# Mutating a minibinder against ribosomal protein uS5

The target is small ribosomal subunit protein uS5 from Candidatus Berkelbacteria.

Target sequence: MKEVSRRQEKEYEERVIEINRVSRTVKGGRRIRFRALVVVGDRKGKVGLGVGKSTEVANSIAKATSQAKKRMVKIPISKEGSVLHDVKATYGATTVMMKPAKEGASVIAGGTVRAVVEALGLKNVVAKSIGSTNKINNAKAAILALGKTVAAANRAE

Starting binder sequence: DDDEVIELYEGVNTVEDIRRVIRKLRRELKKSKDEDEKENLRFQIEVLEIWLVIEIAKEYPEEYEEEEENQ

Predicted complex (target, then binder):
Amino acid sequence: MKEVSRRQEKEYEERVIEINRVSRTVKGGRRIRFRALVVVGDRKGKVGLGVGKSTEVANSIAKATSQAKKRMVKIPISKEGSVLHDVKATYGATTVMMKPAKEGASVIAGGTVRAVVEALGLKNVVAKSIGSTNKINNAKAAILALGKTVAAANRAE
Amino acid sequence: DDDEVIELYEGVNTVEDIRRVIRKLRRELKKSKDEDEKENLRFQIEVLEIWLVIEIAKEYPEEYEEEEENQ
């Protein structure tokens, strides 16, 4: 059995939620920029969200990833790989609801919310998004909802 | 590059401080007549709103329970 470091001390999963082409008006015309929205998680309860803009897609993703890593939140994960209890949160016109699921149920969630919870490391959860389909607001609402499990855990102790 | 905001405000760490900066930037956005400046301000606000969400989720959402009486 090797004793070398356990592969990597920090292994992050990075998921690109959306990439948009944007125009920037400058002297002499327009420049094309890309905006990337990225979720980063360690699959062990930490998750972060970031945006980046650049003239190149790869650089926009790298900037978004770096921003996501700067401020992350730790969310408790149940023994079943789920949220501890039902949660709901609203950001703008988007509401995200999540509830615990049994082992083996898998992640049942729409694309943006799914990306957040999978990066976080949830394996069994039922979630849905109601209202606006704006992807960054869906991600924000998901993080707020997950954050309510942190407060409940802290107050229980 | 105008779109970098990684160290926009040293020492902006609390939910309240982030909210205050966002309000200031929104006022600046409203007054601006320069489209490049407006785009830069919108991006800064977008980054700060992400930071706000993370800090709310991380810190102590007891604030949300106190707001129940306002509903």
């Amino acid at each position: 059995m090797k004793e070398v470091s356990r592969r990597q001390e920090k292994e992050y999963e990075e998921r690109v939620i959306e990439i948009n082409r944007v125009s920037r008006t400058v002297k002499g015309g327009r420049r094309i920029r890309f905006r990337a929205l990225v979720v980063v998680g360690d699959r062990k309860g930490k998750v972060g969200l970031g945006v980046g803009k650049s003239t190149e897609v790869a650089n926009s993703i790298a900037k978004a990833t770096s921003q996501a890593k700067k401020r992350m939140v730790k969310i408790p994960i149940s023994k079943e790989g789920s949220v501890l209890h039902d949660v709901k949160a609203t950001y703008g016109a988007t509401t995200v609801m999540m509830k615990p699921a049994k082992e083996g149920a898998s992640v049942i969630a729409g694309g943006t919310v799914r990306a957040v919870v999978e990066a976080l490391g949830l394996k069994n959860v039922v979630a849905k998004s109601i209202g606006s389909t704006n992807k960054i607001n869906n991600a924000k609402a998901a993080i707020l909802a997950l954050g309510k499990t942190v407060a409940a855990a802290n107050r229980a102790e | 590059d105008d779109d970098e905001v990684i160290e926009l405000y040293e020492g902006v760490n609390t939910v309240e401080d982030i909210r205050r900066v966002i309000r200031k930037l929104r006022r600046e956005l409203k007054k601006s007549k320069d489209e490049d400046e407006k785009e830069n301000l919108r991006f800064q606000i977008e980054v700060l709103e992400i930071w706000l969400v993370i800090e709310i989720a991380k810190e102590y959402p007891e604030e949300y329970e106190e707001e129940e009486e306002n509903q």

Every structure and binding effect described here is predicted by computation, not measured.

Trial 1. Asp3Gly, Glu39Leu, Glu49Tyr and Glu65Met together rank far worse than the start. The original binder residues all form salt bridges with the target: Asp3 with Arg33, Glu39 with Lys53, Glu49 with Lys140 and Glu65 with Arg155. The variant has no reliable docked position, plausibly because it sheds so much negative charge opposite a basic surface.

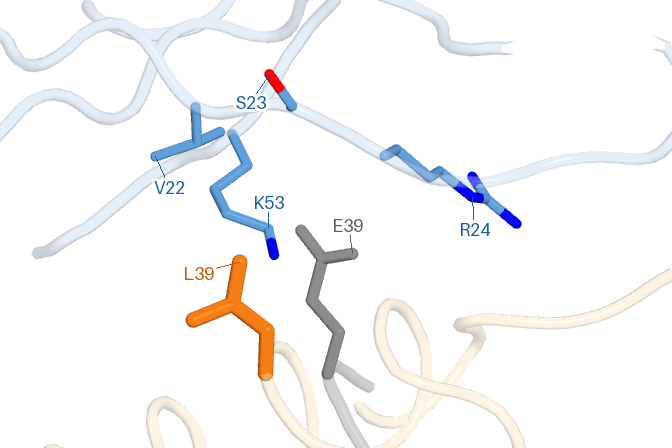
Glu39Leu is overlaid on the earlier pose near target Arg24 and Lys53, with the old side chain gray, the new one orange and target residues blue. Only one of the repeated predictions is pictured each time, with dashes for its possible hydrogen bonds; the description keeps to bonds found in a majority of the models.

Trial 2. Ala57Lys is predicted to impair binding severely. The small alanine, in the binder's third helix, rests against target Ile143. A long, charged lysine probably fits this nonpolar spot poorly, though its contacts are too uncertain to describe.

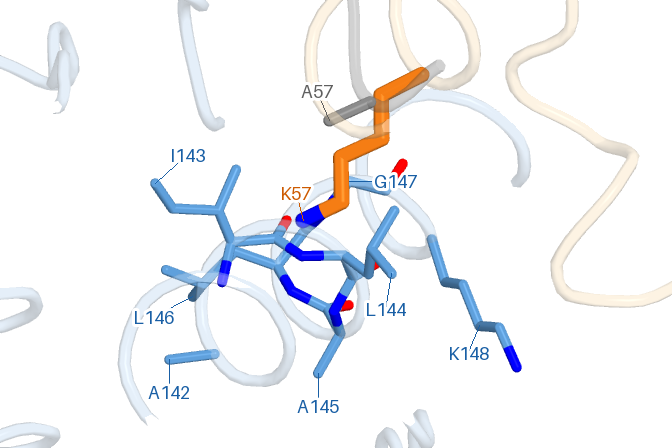
Ala57Lys is shown beside target Ile143, Leu144 and Gly147.

Trial 3. With Glu62Pro, the modelled interaction gets much weaker. The glutamate only grazes target Arg155, so lost contact hardly explains why the binder can no longer be placed reliably. Proline lacks a backbone amide hydrogen and may distort the third helix here.

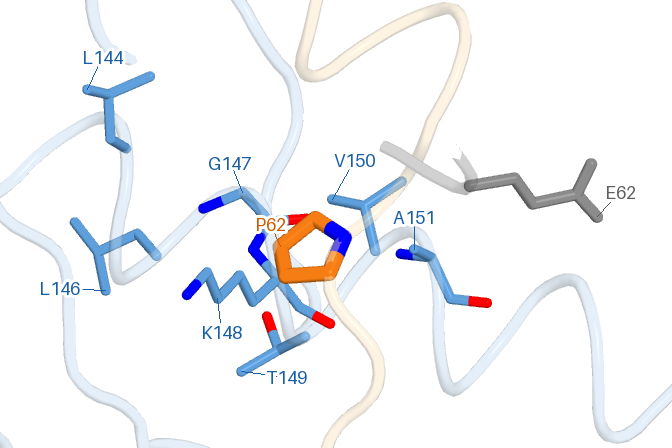
Glu62Pro appears with target Gly147, Lys148 and Val150.

Trial 4. Glu46Met sharply decreases predicted affinity. This third-helix glutamate pairs with target Arg35 while lying against target Val51 and Ile136. Methionine could offer packing but no charge, so the lack of a convincing complex suggests that the salt bridge matters.

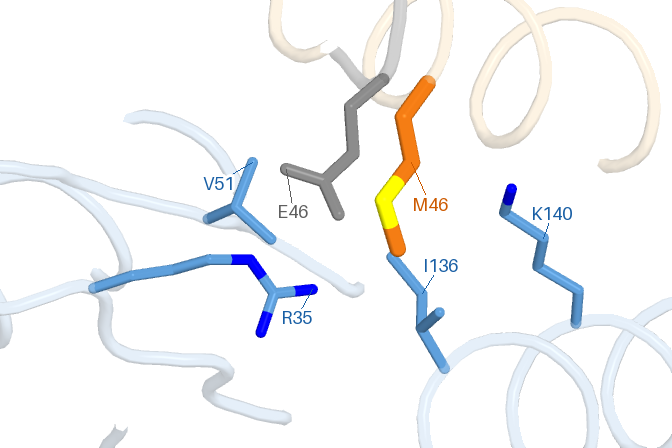
Glu46Met is drawn among target Arg35, Val51 and Ile136.

Trial 5. The combination of Ile6Ala, Asp36Asn, Phe43Leu and Glu49Ile ranks far worse. In the running best, Ile6 meets target Lys70, Asp36 brushes target Arg24, Phe43 covers target Val51 through Lys53, and Glu49 pairs with target Lys140. Smaller nonpolar side chains and lost charges could both contribute, but the new arrangement is uncertain and this trial cannot separate them.

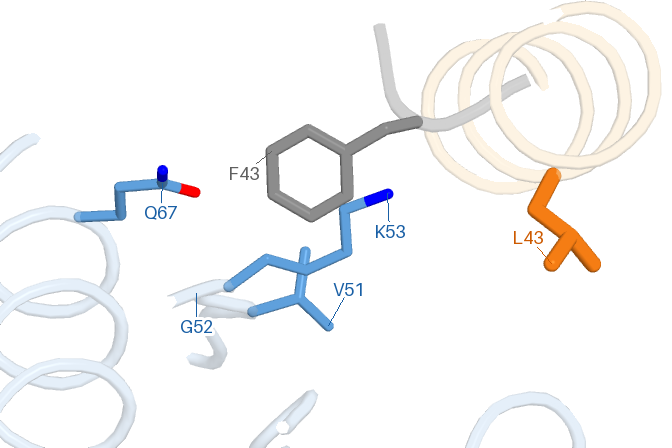
Phe43Leu is shown near target Val51, Gly52 and Lys53.

Trial 6. Phe43Leu alone is predicted to diminish binding greatly. The phenylalanine reaches from the third helix across a target strand at Val51, Gly52 and Lys53. A flat ring can lie close to the backbone where glycine leaves room, and this particular design seems to rely on that coverage: with leucine, no dependable binding mode emerges.

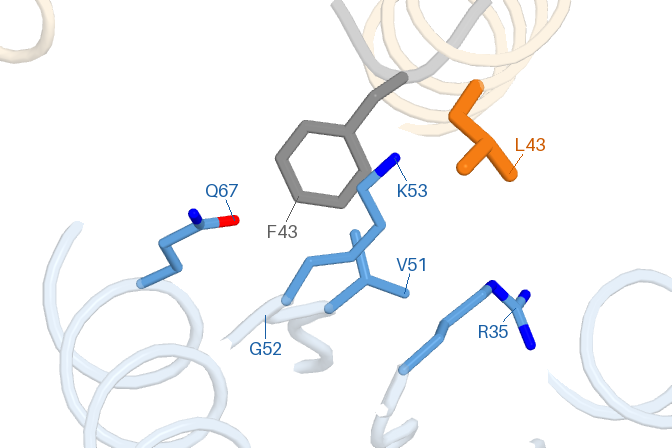
Phe43Leu appears with target Arg35, Val51, Gly52 and Lys53.

Trial 7. Glu16Lys, Glu55Gln, Ala57Pro and Pro61Val make the modelled interaction far weaker. Beforehand, Glu16 has no lasting contact, Glu55 pairs with target Arg71, Ala57 touches target Ile143, and Pro61 skims target Gly147 and Lys148. A new proline in the contacting stretch of the third helix is a reasonable suspect, but no trustworthy complex is available to check.

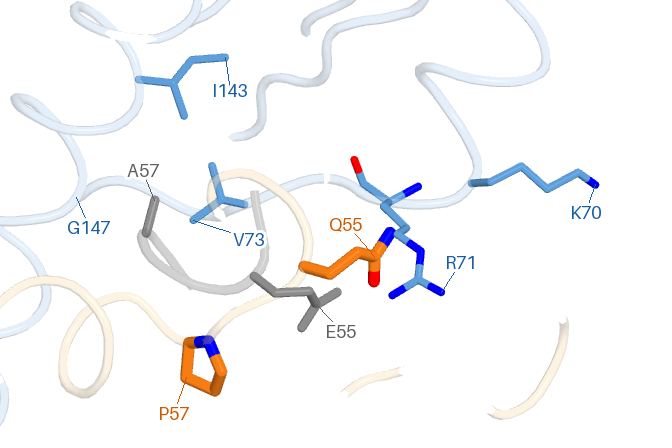
Ala57Pro and Glu55Gln are drawn with target Arg71, Val73 and Ile143.

Trial 8. After Glu4Trp, predicted affinity decreases steeply. This first-helix glutamate makes only glancing contact with target Lys63, and the variant cannot be positioned with confidence. The contacts do not explain so large an effect.

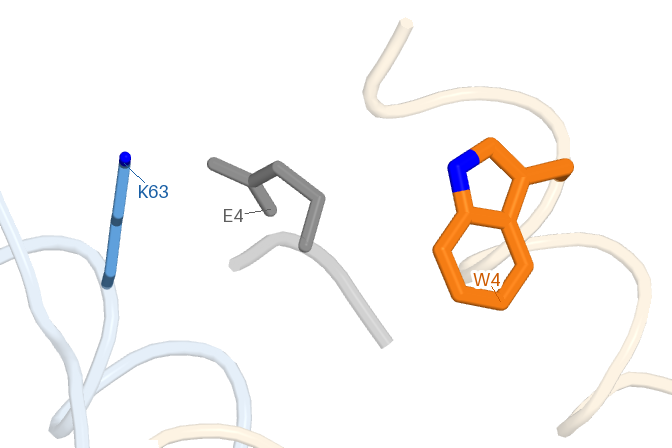
Glu4Trp is shown next to target Lys63.

Trial 9. Asp36His, Glu46Asp, Trp51Tyr and Val53Lys are predicted to impair binding heavily. The binder's Val53 sits among target Tyr91, Lys140, Ile143 and Leu144, a setting likely to disfavor another positive charge. Shortening Glu46 may also strain its bridge to target Arg35, while the other mutations alter Trp51's packing against target Arg71 and Asp36's faint contact with target Arg24. The new contacts are unresolved, and the start remains the running best.

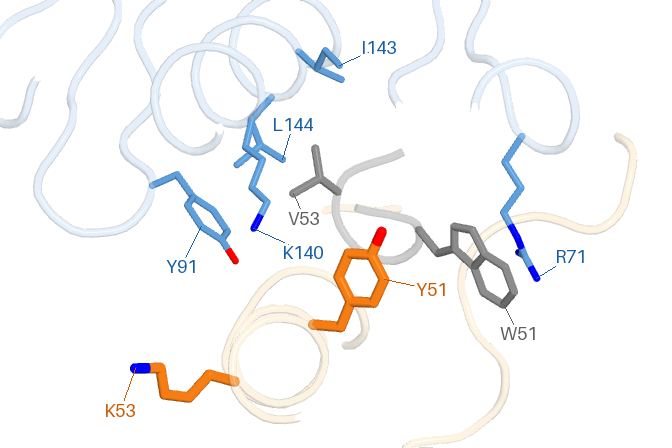
Trp51Tyr and Val53Lys appear with target Arg71, Tyr91, Lys140 and Leu144.

Trial 10. Pro61Val on its own ranks better and is carried forward in the running best. The proline lightly touches target Gly147 and Lys148; valine is similarly peripheral, near target Lys74, Ile75 and Val150. Elsewhere, binder Tyr64 gains packing against target Val150, while binder Ala57 loses its contact with target Ile143. Removing proline may let the end of the helix settle differently. The result also suggests that this mutation was not itself the problem in trial 7.

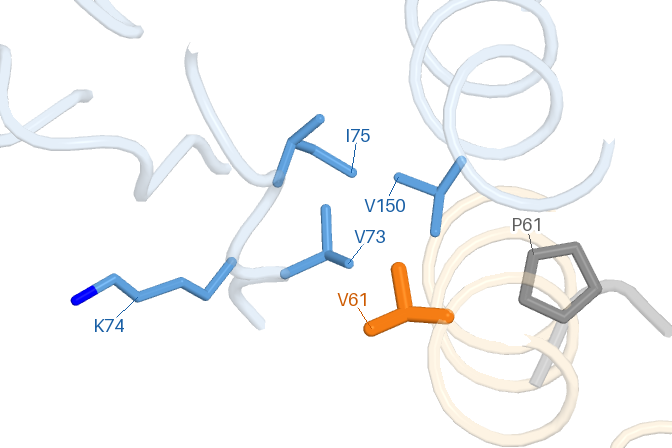
Pro61Val is shown with target Lys74, Ile75 and Val150.

Trial 11. Glu55Ile leaves predicted affinity about the same and is not kept. The third helix loses a salt bridge to target Arg71, which isoleucine scarcely reaches. Meanwhile, binder Glu10 gains a backbone hydrogen bond to that arginine, and binder Lys58 bonds to the backbone of target Met72. Either these compensate or the bridge contributes little.

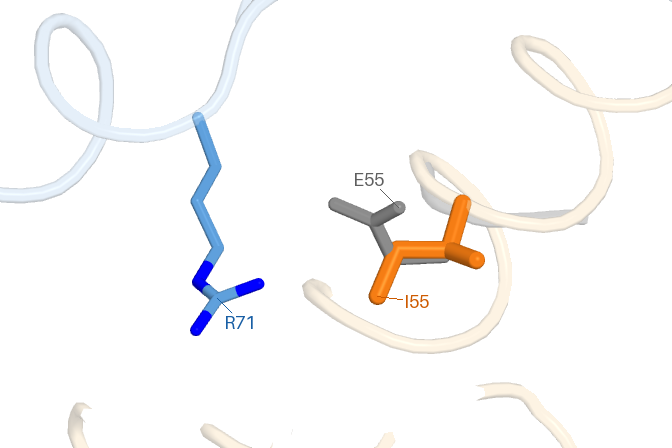
Glu55Ile is drawn beside target Arg71.

Trial 12. Val47Phe is predicted to diminish binding. The ring retains this third-helix position's contact with target Gln67 and adds target Val51, while binder Tyr64 reaches target Pro76. However, binder Val12 and Asn13 lose their hydrogen bonds to target Arg71, and binder Ile50 leaves target Gly50. The extra bulk appears to displace more useful contacts than it creates.

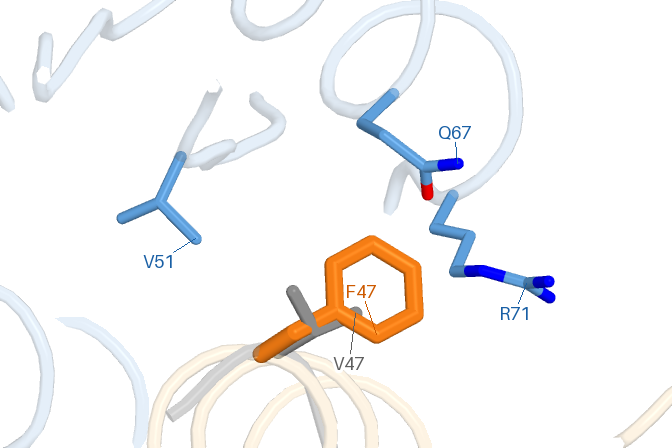
Val47Phe appears among target Val51, Gln67 and Arg71.

Trial 13. With Phe43Val, Glu46Tyr, Trp51Gln and Val61Phe, the design ranks far worse. The binder gives up the ring over target Gly52, the acid paired with target Arg35 and the indole against target Arg71, and it gains bulk near target Val150. No credible complex results. Earlier single mutations make positions 43 and 46 likely contributors.

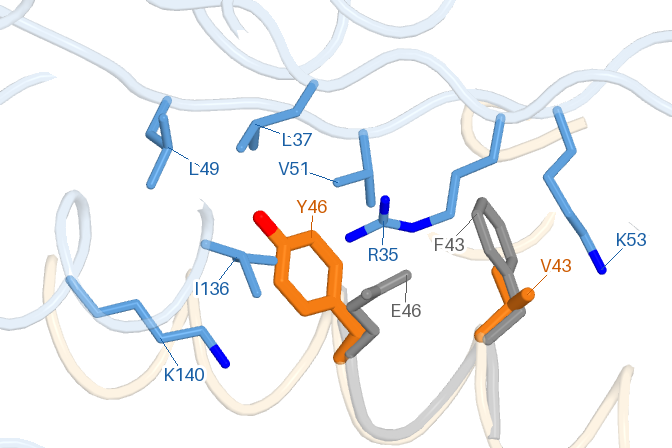
Glu46Tyr and Phe43Val are shown with target Arg35, Val51, Lys53 and Ile136.

Trial 14. Phe43Leu, Glu55Gln, Tyr60Trp and Tyr64Asn rank about level with the running best and are not adopted. Leu43 keeps only target Lys53 from the ring's contacts, and Gln55 loses the bridge to target Arg71. In return, Trp60 adds target Leu144 to Gly147 and Lys148, while Asn64 stays against target Val150, adds Ala151 and hydrogen-bonds to Asn154. Binder Asp3 and Glu39 also gain salt bridges. These gains, or the inherited Val61, may explain why the leucine so costly in trial 6 is tolerated here.

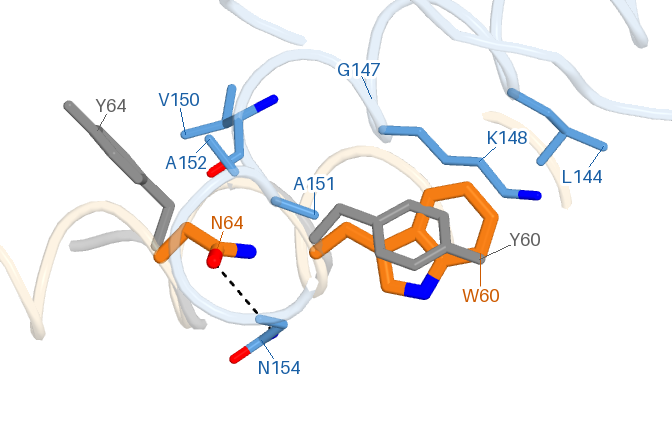
Tyr60Trp and Tyr64Asn are drawn near target Leu144, Lys148, Val150 and Asn154.

Trial 15. Asp2Gly, Glu39Gln, Trp51Glu and Glu67Tyr bring a large decrease in predicted affinity. In the running best, Asp2 bridges to target Arg24 and Arg33, Glu39 bridges to target Lys53, and Trp51 leans on target Arg71; Glu67 has no consistent partner. Losing both charge pairing and aromatic packing could explain why no clear docking emerges.

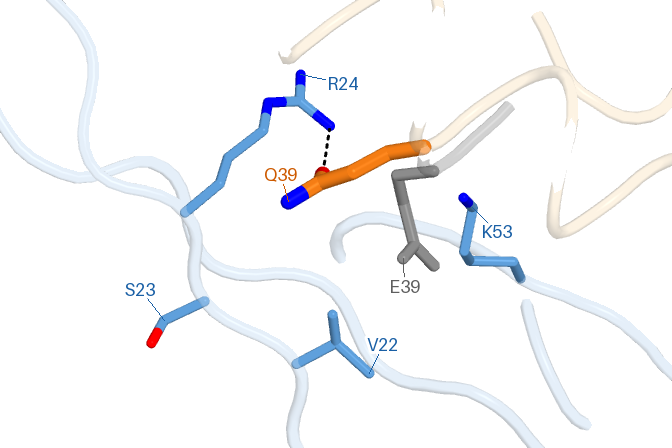
Glu39Gln appears beside target Val22, Arg24 and Lys53.

Trial 16. Asp2Asn alone makes the modelled interaction much weaker. Asparagine is close to aspartate in shape but cannot form its salt bridges with target Arg24 and Arg33. The variant's placement is uncertain, but it may lose an anchor at the start of the first helix without gaining a substitute.

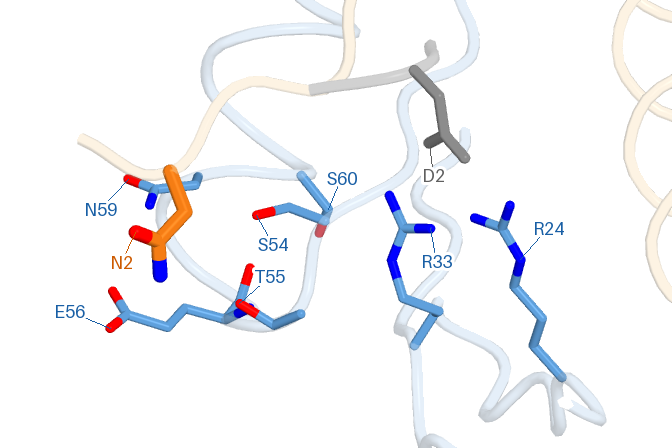
Asp2Asn is shown with target Arg24 and Arg33.

Trial 17. Asn13Asp, Ile18Val, Ile54Tyr and Tyr64Lys are predicted to diminish binding drastically. The binder's Ile54 nestles among target Arg71, Met72, Val73 and Ile143, where tyrosine may be too large. The set also alters Asn13's hydrogen bond to target Arg71, Ile18's marginal contact there and Tyr64's packing against target Val150 and Asn154. Without a reliable structure, the cause stays open.

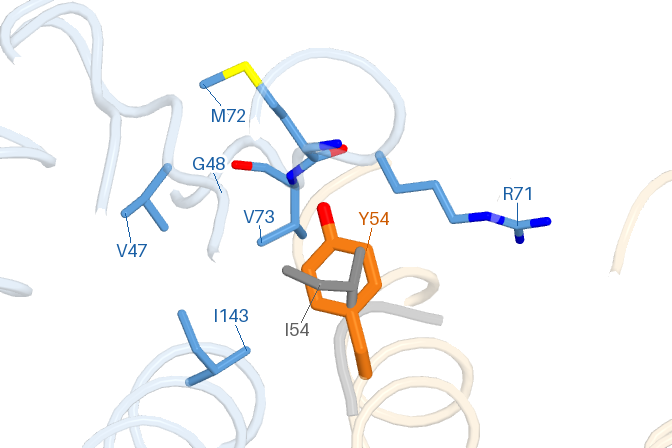
Ile54Tyr is drawn among target Arg71, Met72, Val73 and Ile143.

Trial 18. Asp2Thr, Ile6Met, Glu39Asp and Glu55Arg are predicted to boost binding, and all enter the running best. Thr2 trades the arginine bridges for a hydrogen bond to the backbone of target Val51 and contact with target Gln67, so charge at position 2 is apparently replaceable. Met6 keeps isoleucine's contacts with target Gln67 and Lys70. Asp39 bridges to target Arg24 instead of Lys53, and Arg55 gives up target Arg71 without finding a stable partner. Binder Ala57 regains target Ile143, and binder Lys58 bonds to the backbone of target Met72. No single mutation can be credited.

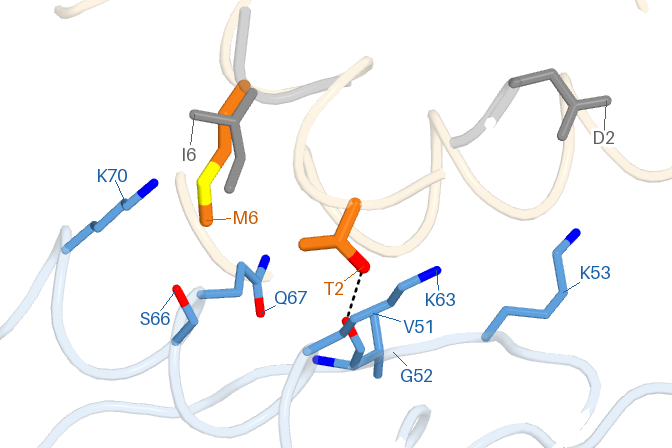
Asp2Thr and Ile6Met appear with target Val51, Gln67 and Lys70.

The best design overall carries Asp2Thr, Ile6Met, Glu39Asp, Glu55Arg and Pro61Val. It ranks better than the start, and its interface is predicted with confidence.

Final binder sequence: DTDEVMELYEGVNTVEDIRRVIRKLRRELKKSKDEDEKDNLRFQIEVLEIWLVIRIAKEYVEEYEEEEENQ

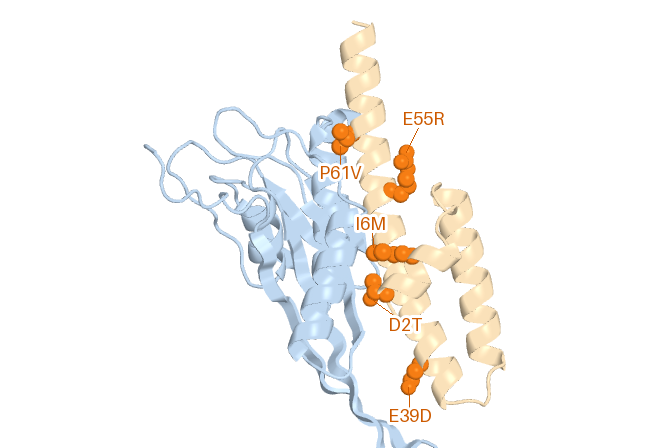
The whole final complex shows the target in pale blue and the binder in pale orange, with side chains that differ from the start as orange spheres.

Against this target, the predictions favor a helix with a nonpolar face bordered by acids. Binder Ile50, Val53, Ile54 and a small Ala57 cover the patch around target Leu49, Val73, Ile143 and Leu144. Aromatic Phe43 lies over target Gly52, and Trp51 against target Arg71. Among the binder's retained salt bridges, Glu46 to target Arg35 has the clearest support, accompanied by Glu49 to target Lys140 and Asp39 to target Arg24.

The predictions also favor valine over proline at binder position 61, and a residue at position 2 that secures a polar contact, whether aspartate or, with its accompanying mutations, threonine. Position 55 accepts varied chemistry. They disfavor proline at 62, lysine at 57, large rings at 4 and 47, methionine in place of Glu46, and shrinking Phe43 without compensating changes.